Researcher: The binder covers a patch of loops and strands, plus a largely hydrophobic helix, on a carboxypeptidase regulatory-like domain-containing protein from Gemmata.

The target is: MASRFVSLRAGILIAIVGATGCGRGAPLAEVEGVITCSGRPLANAEVVFLPDPEQGTAGPRSSGYTDDTGRYRLTTPGGAGATAGTHRVTVRDLTTVRGPFATVGNPATSPAVPKARFAETYQSPSATPLKAVKVQPGKNVLNFELPGPGK

The starting minibinder, 71 residues long, is: DEYFEKATALLYEIAAHGNSEDYYNEAIYVLKESGDEEVYEKIYERSLLFYEAGAISKDIFSRIEKFIESQ

Backbone model:
């Protein structure tokens, strides 16, 4: 009996039409901002804006890297910015011991492993404590404050 | 429903991590544990939404669809 999914197919077809009209004509919005952790600039971190399909936002994820002042700007593989709409926001700590400079941190003499500057949940779009943000068409300045493990 | 929430969360993880095979496998495991046709129907609808939005690849969506159809 091959007809178990007939009702699902009809509902799915209706939903498809609405989604394709929304994202086609919208230019990327400019997004920048500052990220702080425990009141201090959060350097060397990756921020990701993930368009939230459950909120009707389509398009590729956007990412940026914070500089020494905690400032970031979003890009996609195809250009600067992010799609307008609602995004889930994650932050990933990029401070790690590796690469050609690892010899400065000789394993026998470097017992101090960098501690996480904030909870790992911030890098998970399903668990991030950061509230979803609405990216407006045009230019956006979006700042984030993360509580550090010392707070 | 706990299984539906977990599987939906894993769809977000797949999307955020470049269609991660590990998060995909975890999502399938959660679906198997549920054994619940209502959860399967809800997750089918949610994964189609993510695919249509461009959040997950056609390959990931097709594999979820095939798993659900085999149940």
């Amino acid at each position: 009996m091959a007809s178990r999914f007939v009702s699902l197919r009809a509902g799915i077809l209706i939903a498809i039409v609405g989604a394709t009209g929304c994202g086609r004509g919208a230019p990327l919005a400019e997004v920048e901002g500052v990220i702080t952790c425990s009141g201090r600039p959060l350097a060397n971190a990756e921020v990701v804006f993930l368009p939230d399909p459950e909120q009707g936002t389509a398009g590729p994820r956007s990412s940026g890297y914070t500089d020494d002042t905690g400032r970031y700007r979003l890009t996609t593989p195809g250009g600067a910015g992010a799609t307008a709409g609602t995004h889930r926001v994650t932050v990933r700590d990029l401070t790690t011991v590796r690469g050609p400079f690892a010899t400065v941190g000789n394993p026998a003499t470097s017992p101090a492993v960098p501690k996480a500057r904030f909870a790992e949940t911030y890098q998970s779009p399903s668990a991030t404590p950061l509230k979803a943000v609405k990216v407006q068409p045009g230019k956006n300045v979006l700042n984030f404050e993360l509580p550090g493990p010392g707070k | 429903d706990e299984y539906f929430e977990k599987a939906t969360a894993l769809l977000y993880e797949i999307a955020a991590h470049g269609n991660s095979e590990d998060y995909y496998n975890e999502a399938i495991y959660v679906l198997k544990e549920s054994g619940d046709e209502e959860v399967y129907e809800k997750i089918y609808e949610r994964s189609l939404l993510f695919y249509e939005a461009g959040a997950i690849s056609k390959d990931i969506f097709s594999r979820i669809e095939k798993f659900i159809e085999s149940q």

How do they fit together?

Modeller: All the structures and binding outcomes here are computed, and none has been measured. The binder's first helix lies against target Leu50, Glu54, Arg88 and Pro125. Its third helix spans the target loop around Pro53 and the target helix carrying Ile12 and Ile16.

Researcher: What does Thr8Arg do in the binder's first helix?

Modeller: Computed binding goes up. Thr8 only grazes target Glu54, whereas the longer arginine rests against it and forms a salt bridge. That attraction appears to outweigh having the positive charge of target Arg88 nearby. This design becomes the running best.

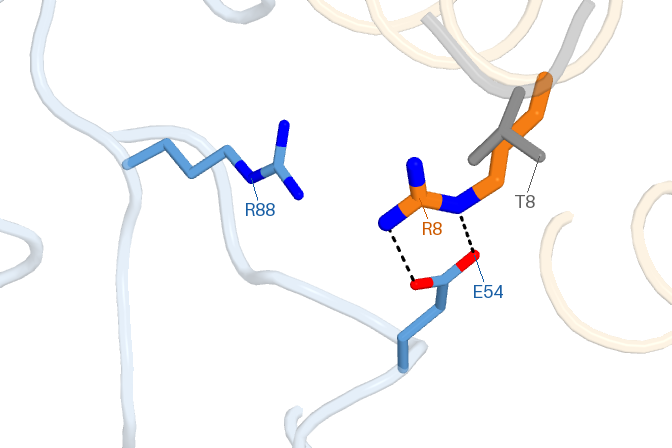
Thr8Arg beside target Glu54 and Arg88, with the old side chain gray, the new one orange and target residues blue. Only one of the repeated predictions is pictured each time, with dashes for its possible hydrogen bonds; some don't hold up in repeat predictions, and the text doesn't count them.

Researcher: What about adding Ala15His/Arg46Lys?

Modeller: The pair is predicted to boost binding, and both changes are carried forward. His15 keeps alanine's contact with target Leu50, reaches target Pro60 and hydrogen-bonds to the backbone of target Pro51. In the third helix, Lys46 preserves the salt bridge to target Glu54. Binder Glu13 loses its packing against target Ser124 and a hydrogen bond to target Ser126. Histidine's added contacts are a plausible source of the gain, but the two changes are not separated.

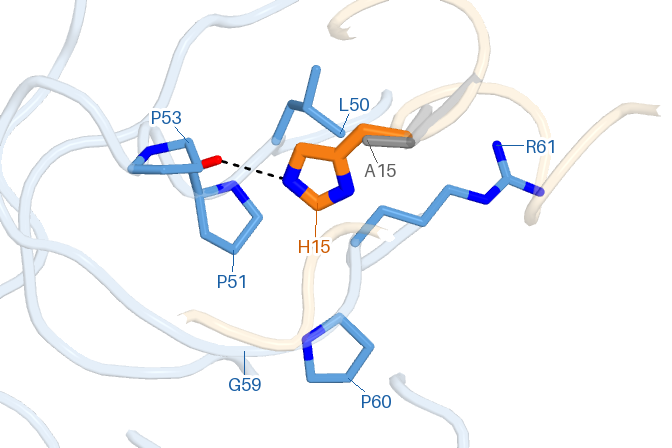
Ala15His near target Leu50, Pro51 and Pro60, with the old binder overlaid on the new pose.

Researcher: How does Tyr12Met fare?

Modeller: Predicted affinity falls sharply. From the first helix, Tyr12 hydrogen-bonds to target Asp52, Glu54 and Arg88, and nestles against these and target Pro125. Methionine touches target Leu50 and Arg88 in a shifted pose, without those bonds. A flexible, nonpolar chain seems a poor substitute for a ring that holds a hydroxyl among charged residues.

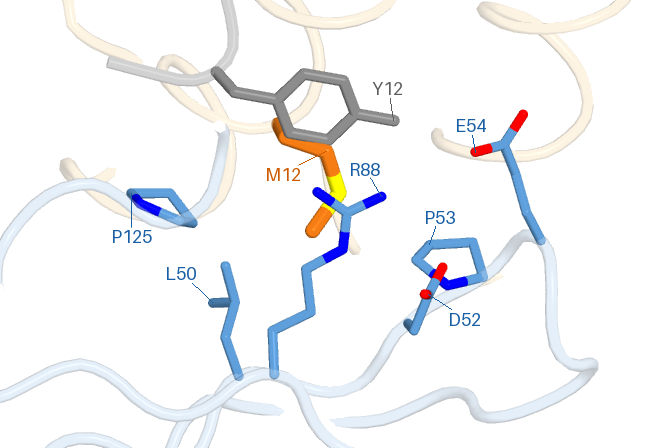
Tyr12Met among target Leu50, Asp52, Glu54, Arg88 and Pro125.

Researcher: And His15Ile/Ala53Trp/Glu65Gln?

Modeller: That design is a much poorer predicted binder, with no reliable placement on the target. In the running best, Ala53 of the third helix sits against target Pro53 and Ala58, making a backbone-to-backbone hydrogen bond with target Gly59. Tryptophan might crowd that close approach, while isoleucine cannot supply histidine's side-chain hydrogen bond. Binder Glu65, in the fourth helix, has no stable contact to lose. No single change can be assigned the loss.

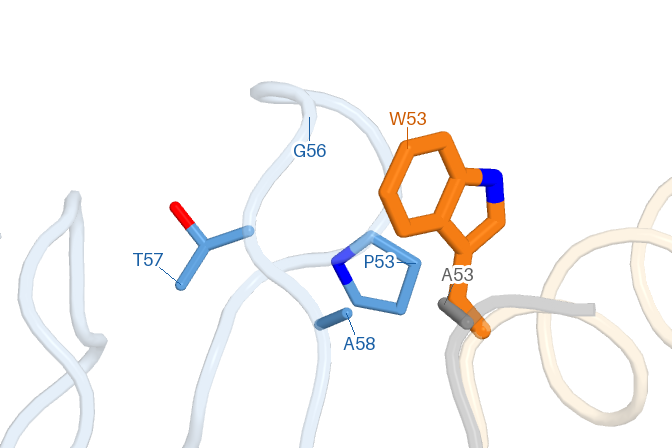
Ala53Trp beside target Pro53, Gly56, Thr57 and Ala58.

Researcher: What happens with Tyr44Ala/Phe50Leu/Ala53Val, all in the third helix?

Modeller: Computed binding drops steeply, and the pose is too uncertain to read new contacts. Beforehand, Tyr44 brushes target Arg9, while Phe50 and Ala53 both meet target Pro53. Removing the aromatic rings or putting a branched side chain next to the loop could each disturb the fit.

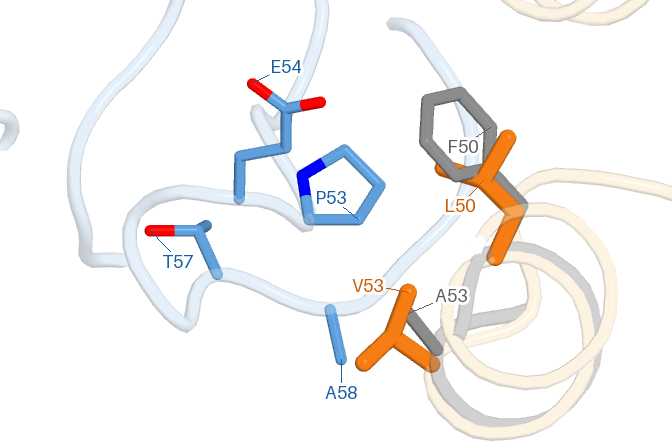
Ala53Val and Phe50Leu overlaid on the earlier pose, near target Pro53, Glu54 and Ala58.

Researcher: How about Leu48Gln/Glu52Ser in the same helix?

Modeller: Predicted affinity is essentially unchanged, so the running best stays. Neither leucine nor glutamine at binder position 48 holds a steady contact here, and Ser52 gives up only a glancing touch on target Ile16. These positions seem to tolerate polar replacements because little contact is at stake.

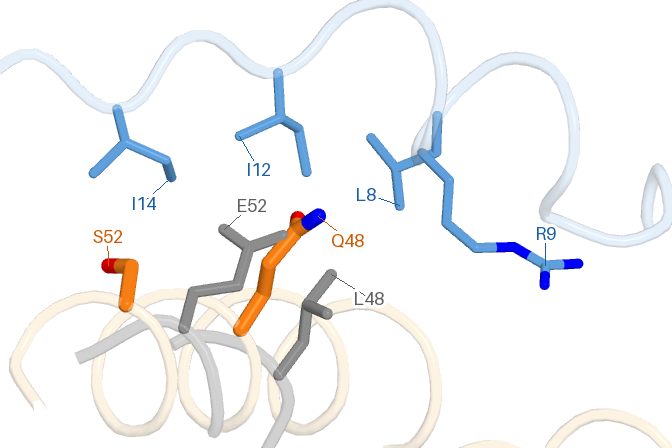
Glu52Ser and Leu48Gln with target Leu8, Arg9, Ile12 and Ile14.

Researcher: What does Tyr12Gln give?

Modeller: It is predicted to diminish binding greatly, and no dependable pose emerges. Glutamine can form hydrogen bonds, but it is shorter than tyrosine and has no ring. Polarity alone is apparently not enough to engage target Asp52, Glu54 and Arg88.

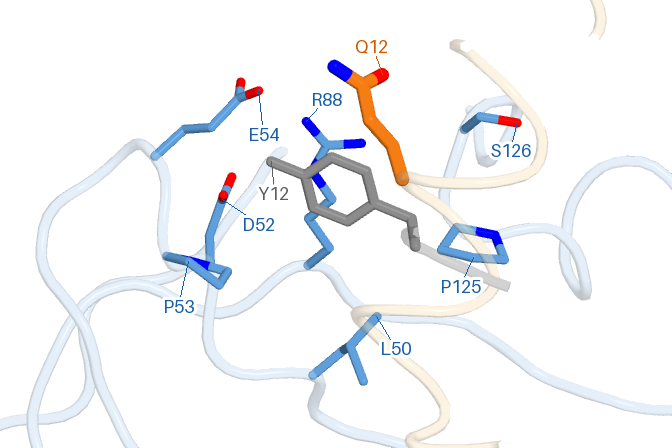
Tyr12Gln overlaid on the earlier pose, among target Asp52, Glu54 and Arg88.

Researcher: And Ala16Leu/Glu33Lys/Lys46Arg?

Modeller: Predicted affinity rises, and all three changes enter the running best. In the first helix, Leu16 retains alanine's contacts with target Leu50 and Pro125 and its backbone hydrogen bond to target Arg61, while also reaching target Val48. Binder position 33, in the second helix, makes no steady contact either way. The restored Arg46 keeps the salt bridge to target Glu54, and binder Glu52 settles against target Ile16. Fuller coverage of a hydrophobic patch by leucine is a likely explanation, though this design does not isolate it.

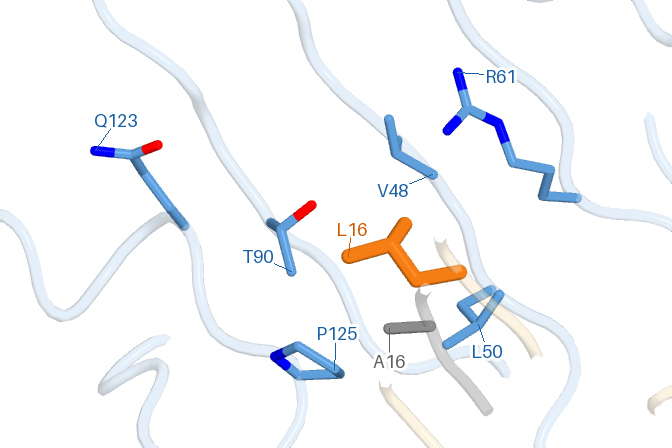
Ala16Leu beside target Val48, Leu50, Arg61 and Pro125.

Researcher: What is the effect of Glu45Gln/Leu49Ala/Glu52Ile in the third helix?

Modeller: Computed binding goes down. Gln45 still lies against target Ile12, and Ile52 adds target Thr20 to the contact with target Ile16. However, Leu49 covers target Pro53 and Glu54, whereas alanine scarcely reaches that proline. The packing lost on the loop may outweigh what is gained along the target helix.

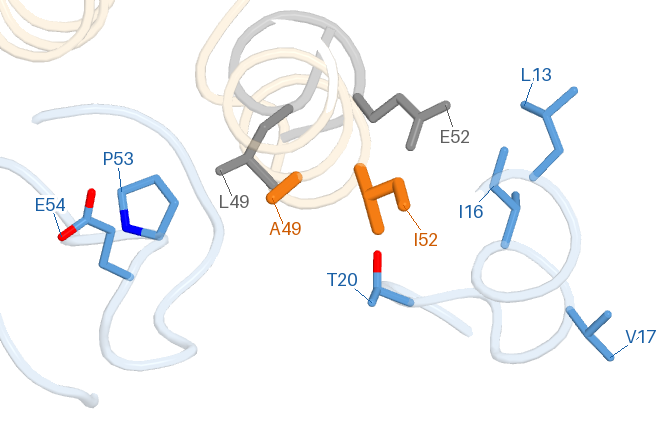
Glu52Ile and Leu49Ala with target Ile16, Thr20, Pro53 and Glu54.

Researcher: How does Tyr12Arg compare?

Modeller: It is a far poorer predicted binder and cannot be placed with confidence. Arginine could in principle pair with target Asp52 or Glu54, but tyrosine's partners also include the positive target Arg88. Together with methionine and glutamine, this suggests that the site prefers a neutral ring with a hydrogen-bonding tip.

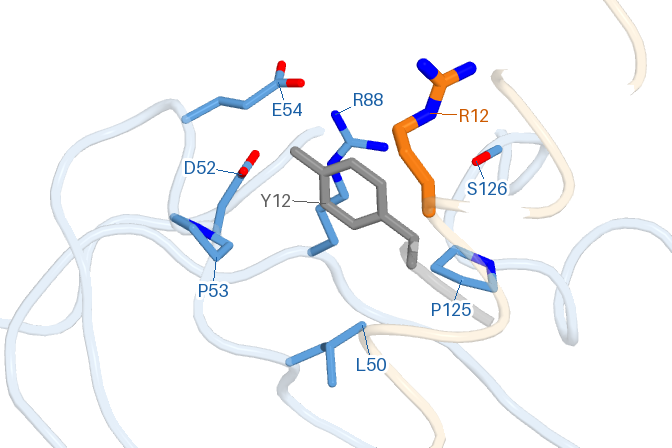
Tyr12Arg overlaid on the earlier pose, near target Asp52, Glu54 and Arg88.

Researcher: What about Glu13Gln/Glu45Ile?

Modeller: Predicted affinity falls a long way, leaving no trustworthy pose. In the running best, Glu13 leans on target Pro125 and Glu45 on target Ile12. Both changes remove a negative charge, but neither glutamate has a salt bridge to the target, and the contacts do not explain so large a loss.

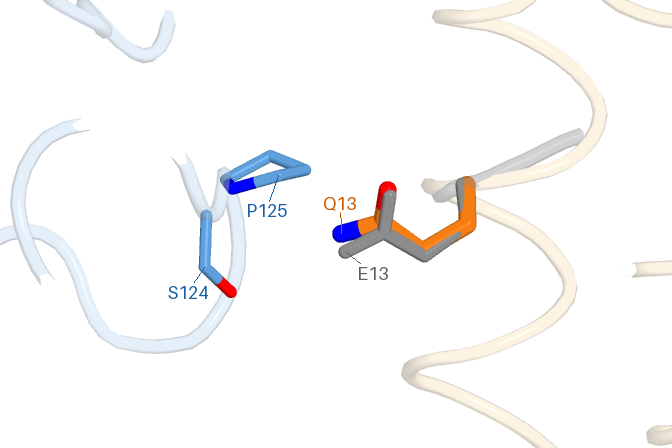
Glu13Gln overlaid on the earlier pose, beside target Ser124 and Pro125.

Researcher: And Arg46Glu/Leu49Ala/Ala53Tyr?

Modeller: These are predicted to diminish binding severely, and the binder's placement becomes uncertain. All three original residues face the target loop containing Pro53 and Glu54. Glu46 reverses the charge of a salt-bridge partner, Ala49 removes hydrophobic bulk, and Tyr53 puts a large ring where the backbones meet. Any of them could contribute.

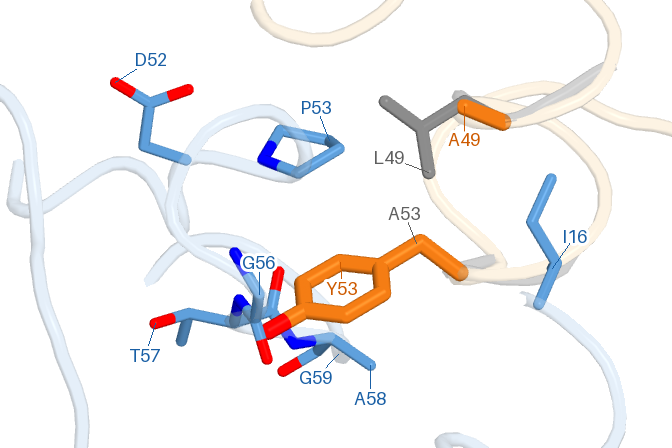
Ala53Tyr and Leu49Ala overlaid on the earlier pose, near target Pro53, Ala58 and Gly59.

Researcher: What happens with His15Ala/Leu16Ala, which restores two starting residues?

Modeller: Computed binding goes down sharply. Ala15 still touches target Leu50 but loses the hydrogen bond to target Pro51 and the contact histidine now makes with target Pro53. Ala16 keeps its links to target Arg61 and Pro125 but leaves target Val48 and Leu50. Binder Glu13 regains contacts with target Ser124 and Ser126, without making up the difference. This supports His15 and Leu16 as a pair, though not how the credit divides.

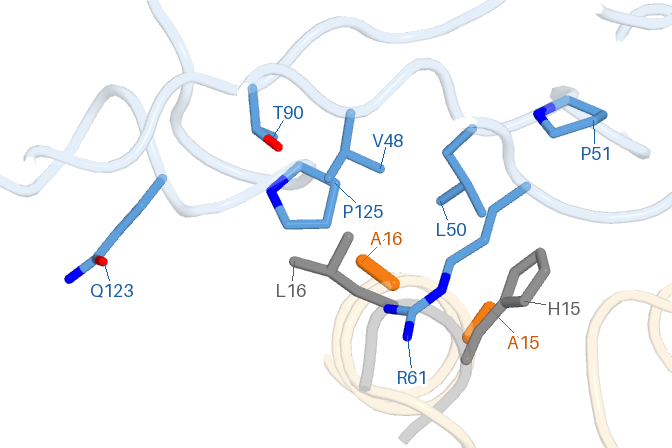
Leu16Ala and His15Ala beside target Val48, Leu50, Pro51 and Pro125.

Researcher: How does Arg8Glu/Glu13Asp/Ala53Arg fare?

Modeller: It is a much poorer predicted binder. Glu8 replaces the salt bridge to target Glu54 with a meeting of like charges, and the shorter Asp13 hardly reaches target Pro125. Binder Tyr12 and Leu49 also stop packing against target Glu54. Arg53 keeps the backbone bond to target Gly59 and adds a hydrogen bond to the backbone of target Pro53, so a long side chain can be accommodated there. Repulsion at target Glu54 is a reasonable suspect, but it is not isolated.

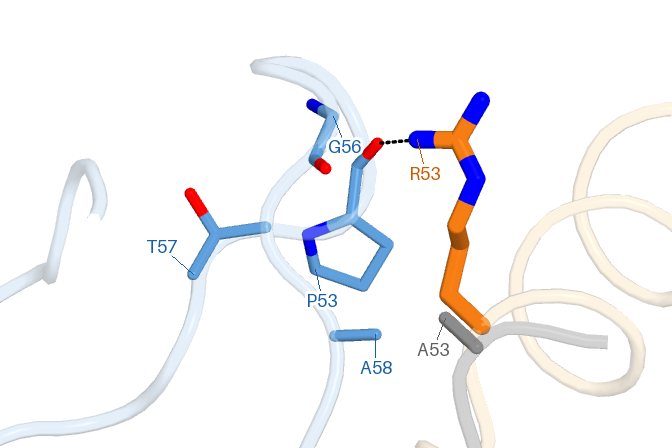
Ala53Arg with target Pro53, Gly56, Thr57 and Ala58.

Researcher: What does Arg8Asn/His15Phe/Glu45Phe do?

Modeller: Predicted affinity falls. Asn8 offers target Glu54 a hydrogen bond in place of a salt bridge. Phe15 lies against target Leu50, Pro51 and Pro60 but cannot make histidine's hydrogen bond, and Phe45 loses the contact with target Ile12. Added hydrophobic surface seems not to repay the interactions given up.

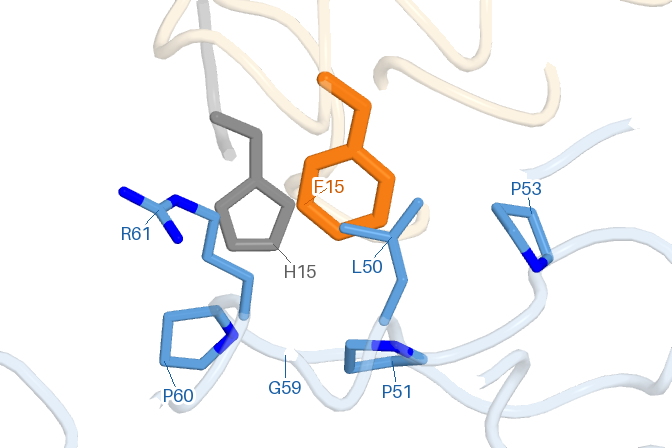
His15Phe beside target Leu50, Pro51, Pro53 and Pro60.

Researcher: And Phe50Leu by itself?

Modeller: Computed binding drops greatly, with no convincing pose. Phe50 rests on target Pro53, and aromatic faces often pack well against proline rings. Leucine may lack the necessary shape, or may support the binder's own fold less well. This change alone could account for the loss with Tyr44Ala/Phe50Leu/Ala53Val, which leaves the other two unjudged.

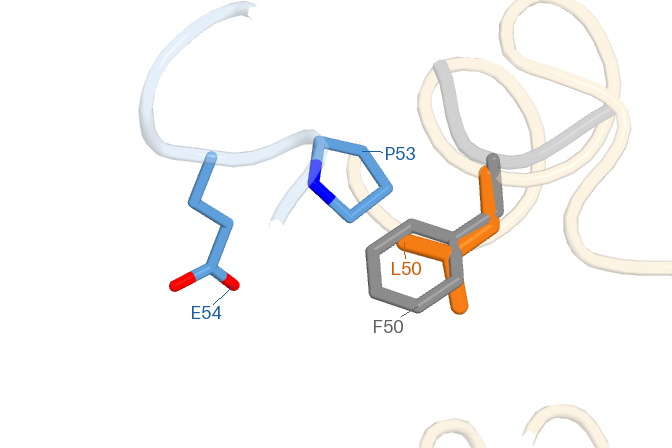
Phe50Leu next to target Pro53 and Glu54.

Researcher: What about Leu16Glu/Glu41Asp?

Modeller: The pair is predicted to diminish binding. Glu16 retains leucine's contacts and adds a hydrogen bond to target Thr90, but placing a charge against target Val48 and Leu50 probably carries a cost in shedding water. In the third helix, Asp41 loses glutamate's contact with target Phe5 and only skims target Leu8, which may also matter.

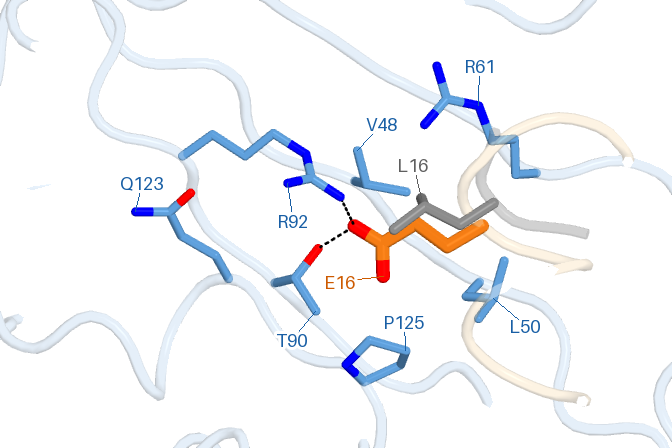
Leu16Glu among target Val48, Leu50, Thr90 and Pro125.

Researcher: How does Phe50Glu compare?

Modeller: Predicted affinity falls steeply, and the bound arrangement is unresolved. A charged, flexible chain replaces the ring that meets target Pro53. Since nonpolar leucine also fares badly, losing the ring is a more consistent explanation than charge alone.

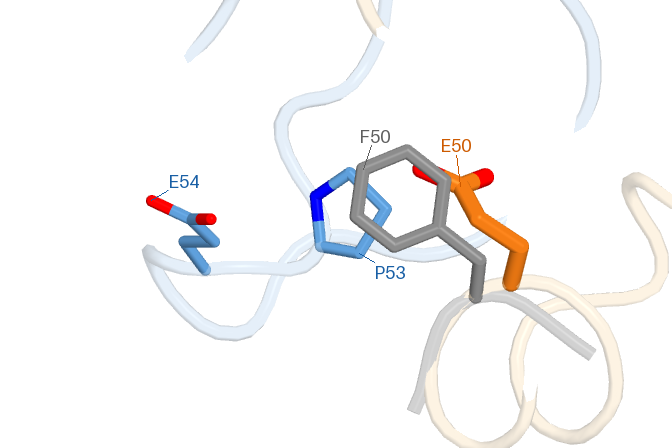
Phe50Glu overlaid on the earlier pose, beside target Pro53 and Glu54.

Researcher: Which design is best overall?

Modeller: The one carrying Thr8Arg/Ala15His/Ala16Leu/Glu33Lys, with binder position 46 back at its original arginine. It is a far better predicted binder than the start, and its interface is modelled with confidence.

Its sequence is: DEYFEKARALLYEIHLHGNSEDYYNEAIYVLKKSGDEEVYEKIYERSLLFYEAGAISKDIFSRIEKFIESQ

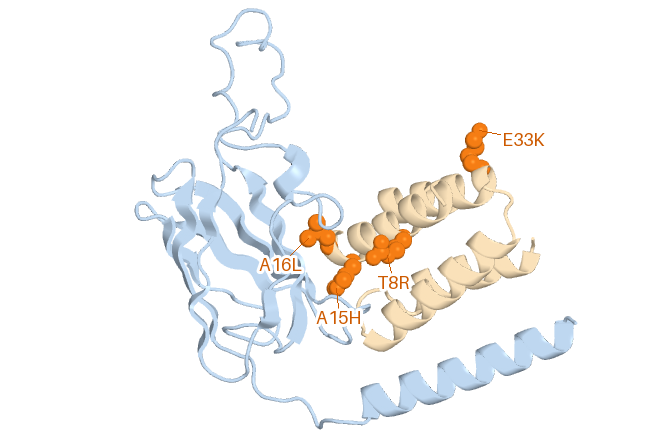
The whole final complex, with the target pale blue, the binder pale orange and side chains that differ from the start as orange spheres.

Researcher: What does this target want from a binder?

Modeller: The predictions favor two aromatic anchors on the binder: Tyr12, bonding to target Asp52, Glu54 and Arg88, and Phe50, lying against target Pro53. They also favor Arg8 as a positive partner for target Glu54. Single changes support all three.

The remaining evidence comes from combined changes. It favors a hydrogen-bonding ring, histidine, at binder position 15, alongside a hydrophobic leucine at 16 covering target Val48 and Leu50. More tentatively, it supports keeping the binder's Glu13 and Glu45, a positive residue at 46, leucine at 49 and alanine at 53. Binder positions 48 and 52 look more permissive. The predictions argue against replacing either aromatic anchor, trimming both 15 and 16 to alanine, or placing negative charge beside target Glu54 or on the hydrophobic patch around target Leu50.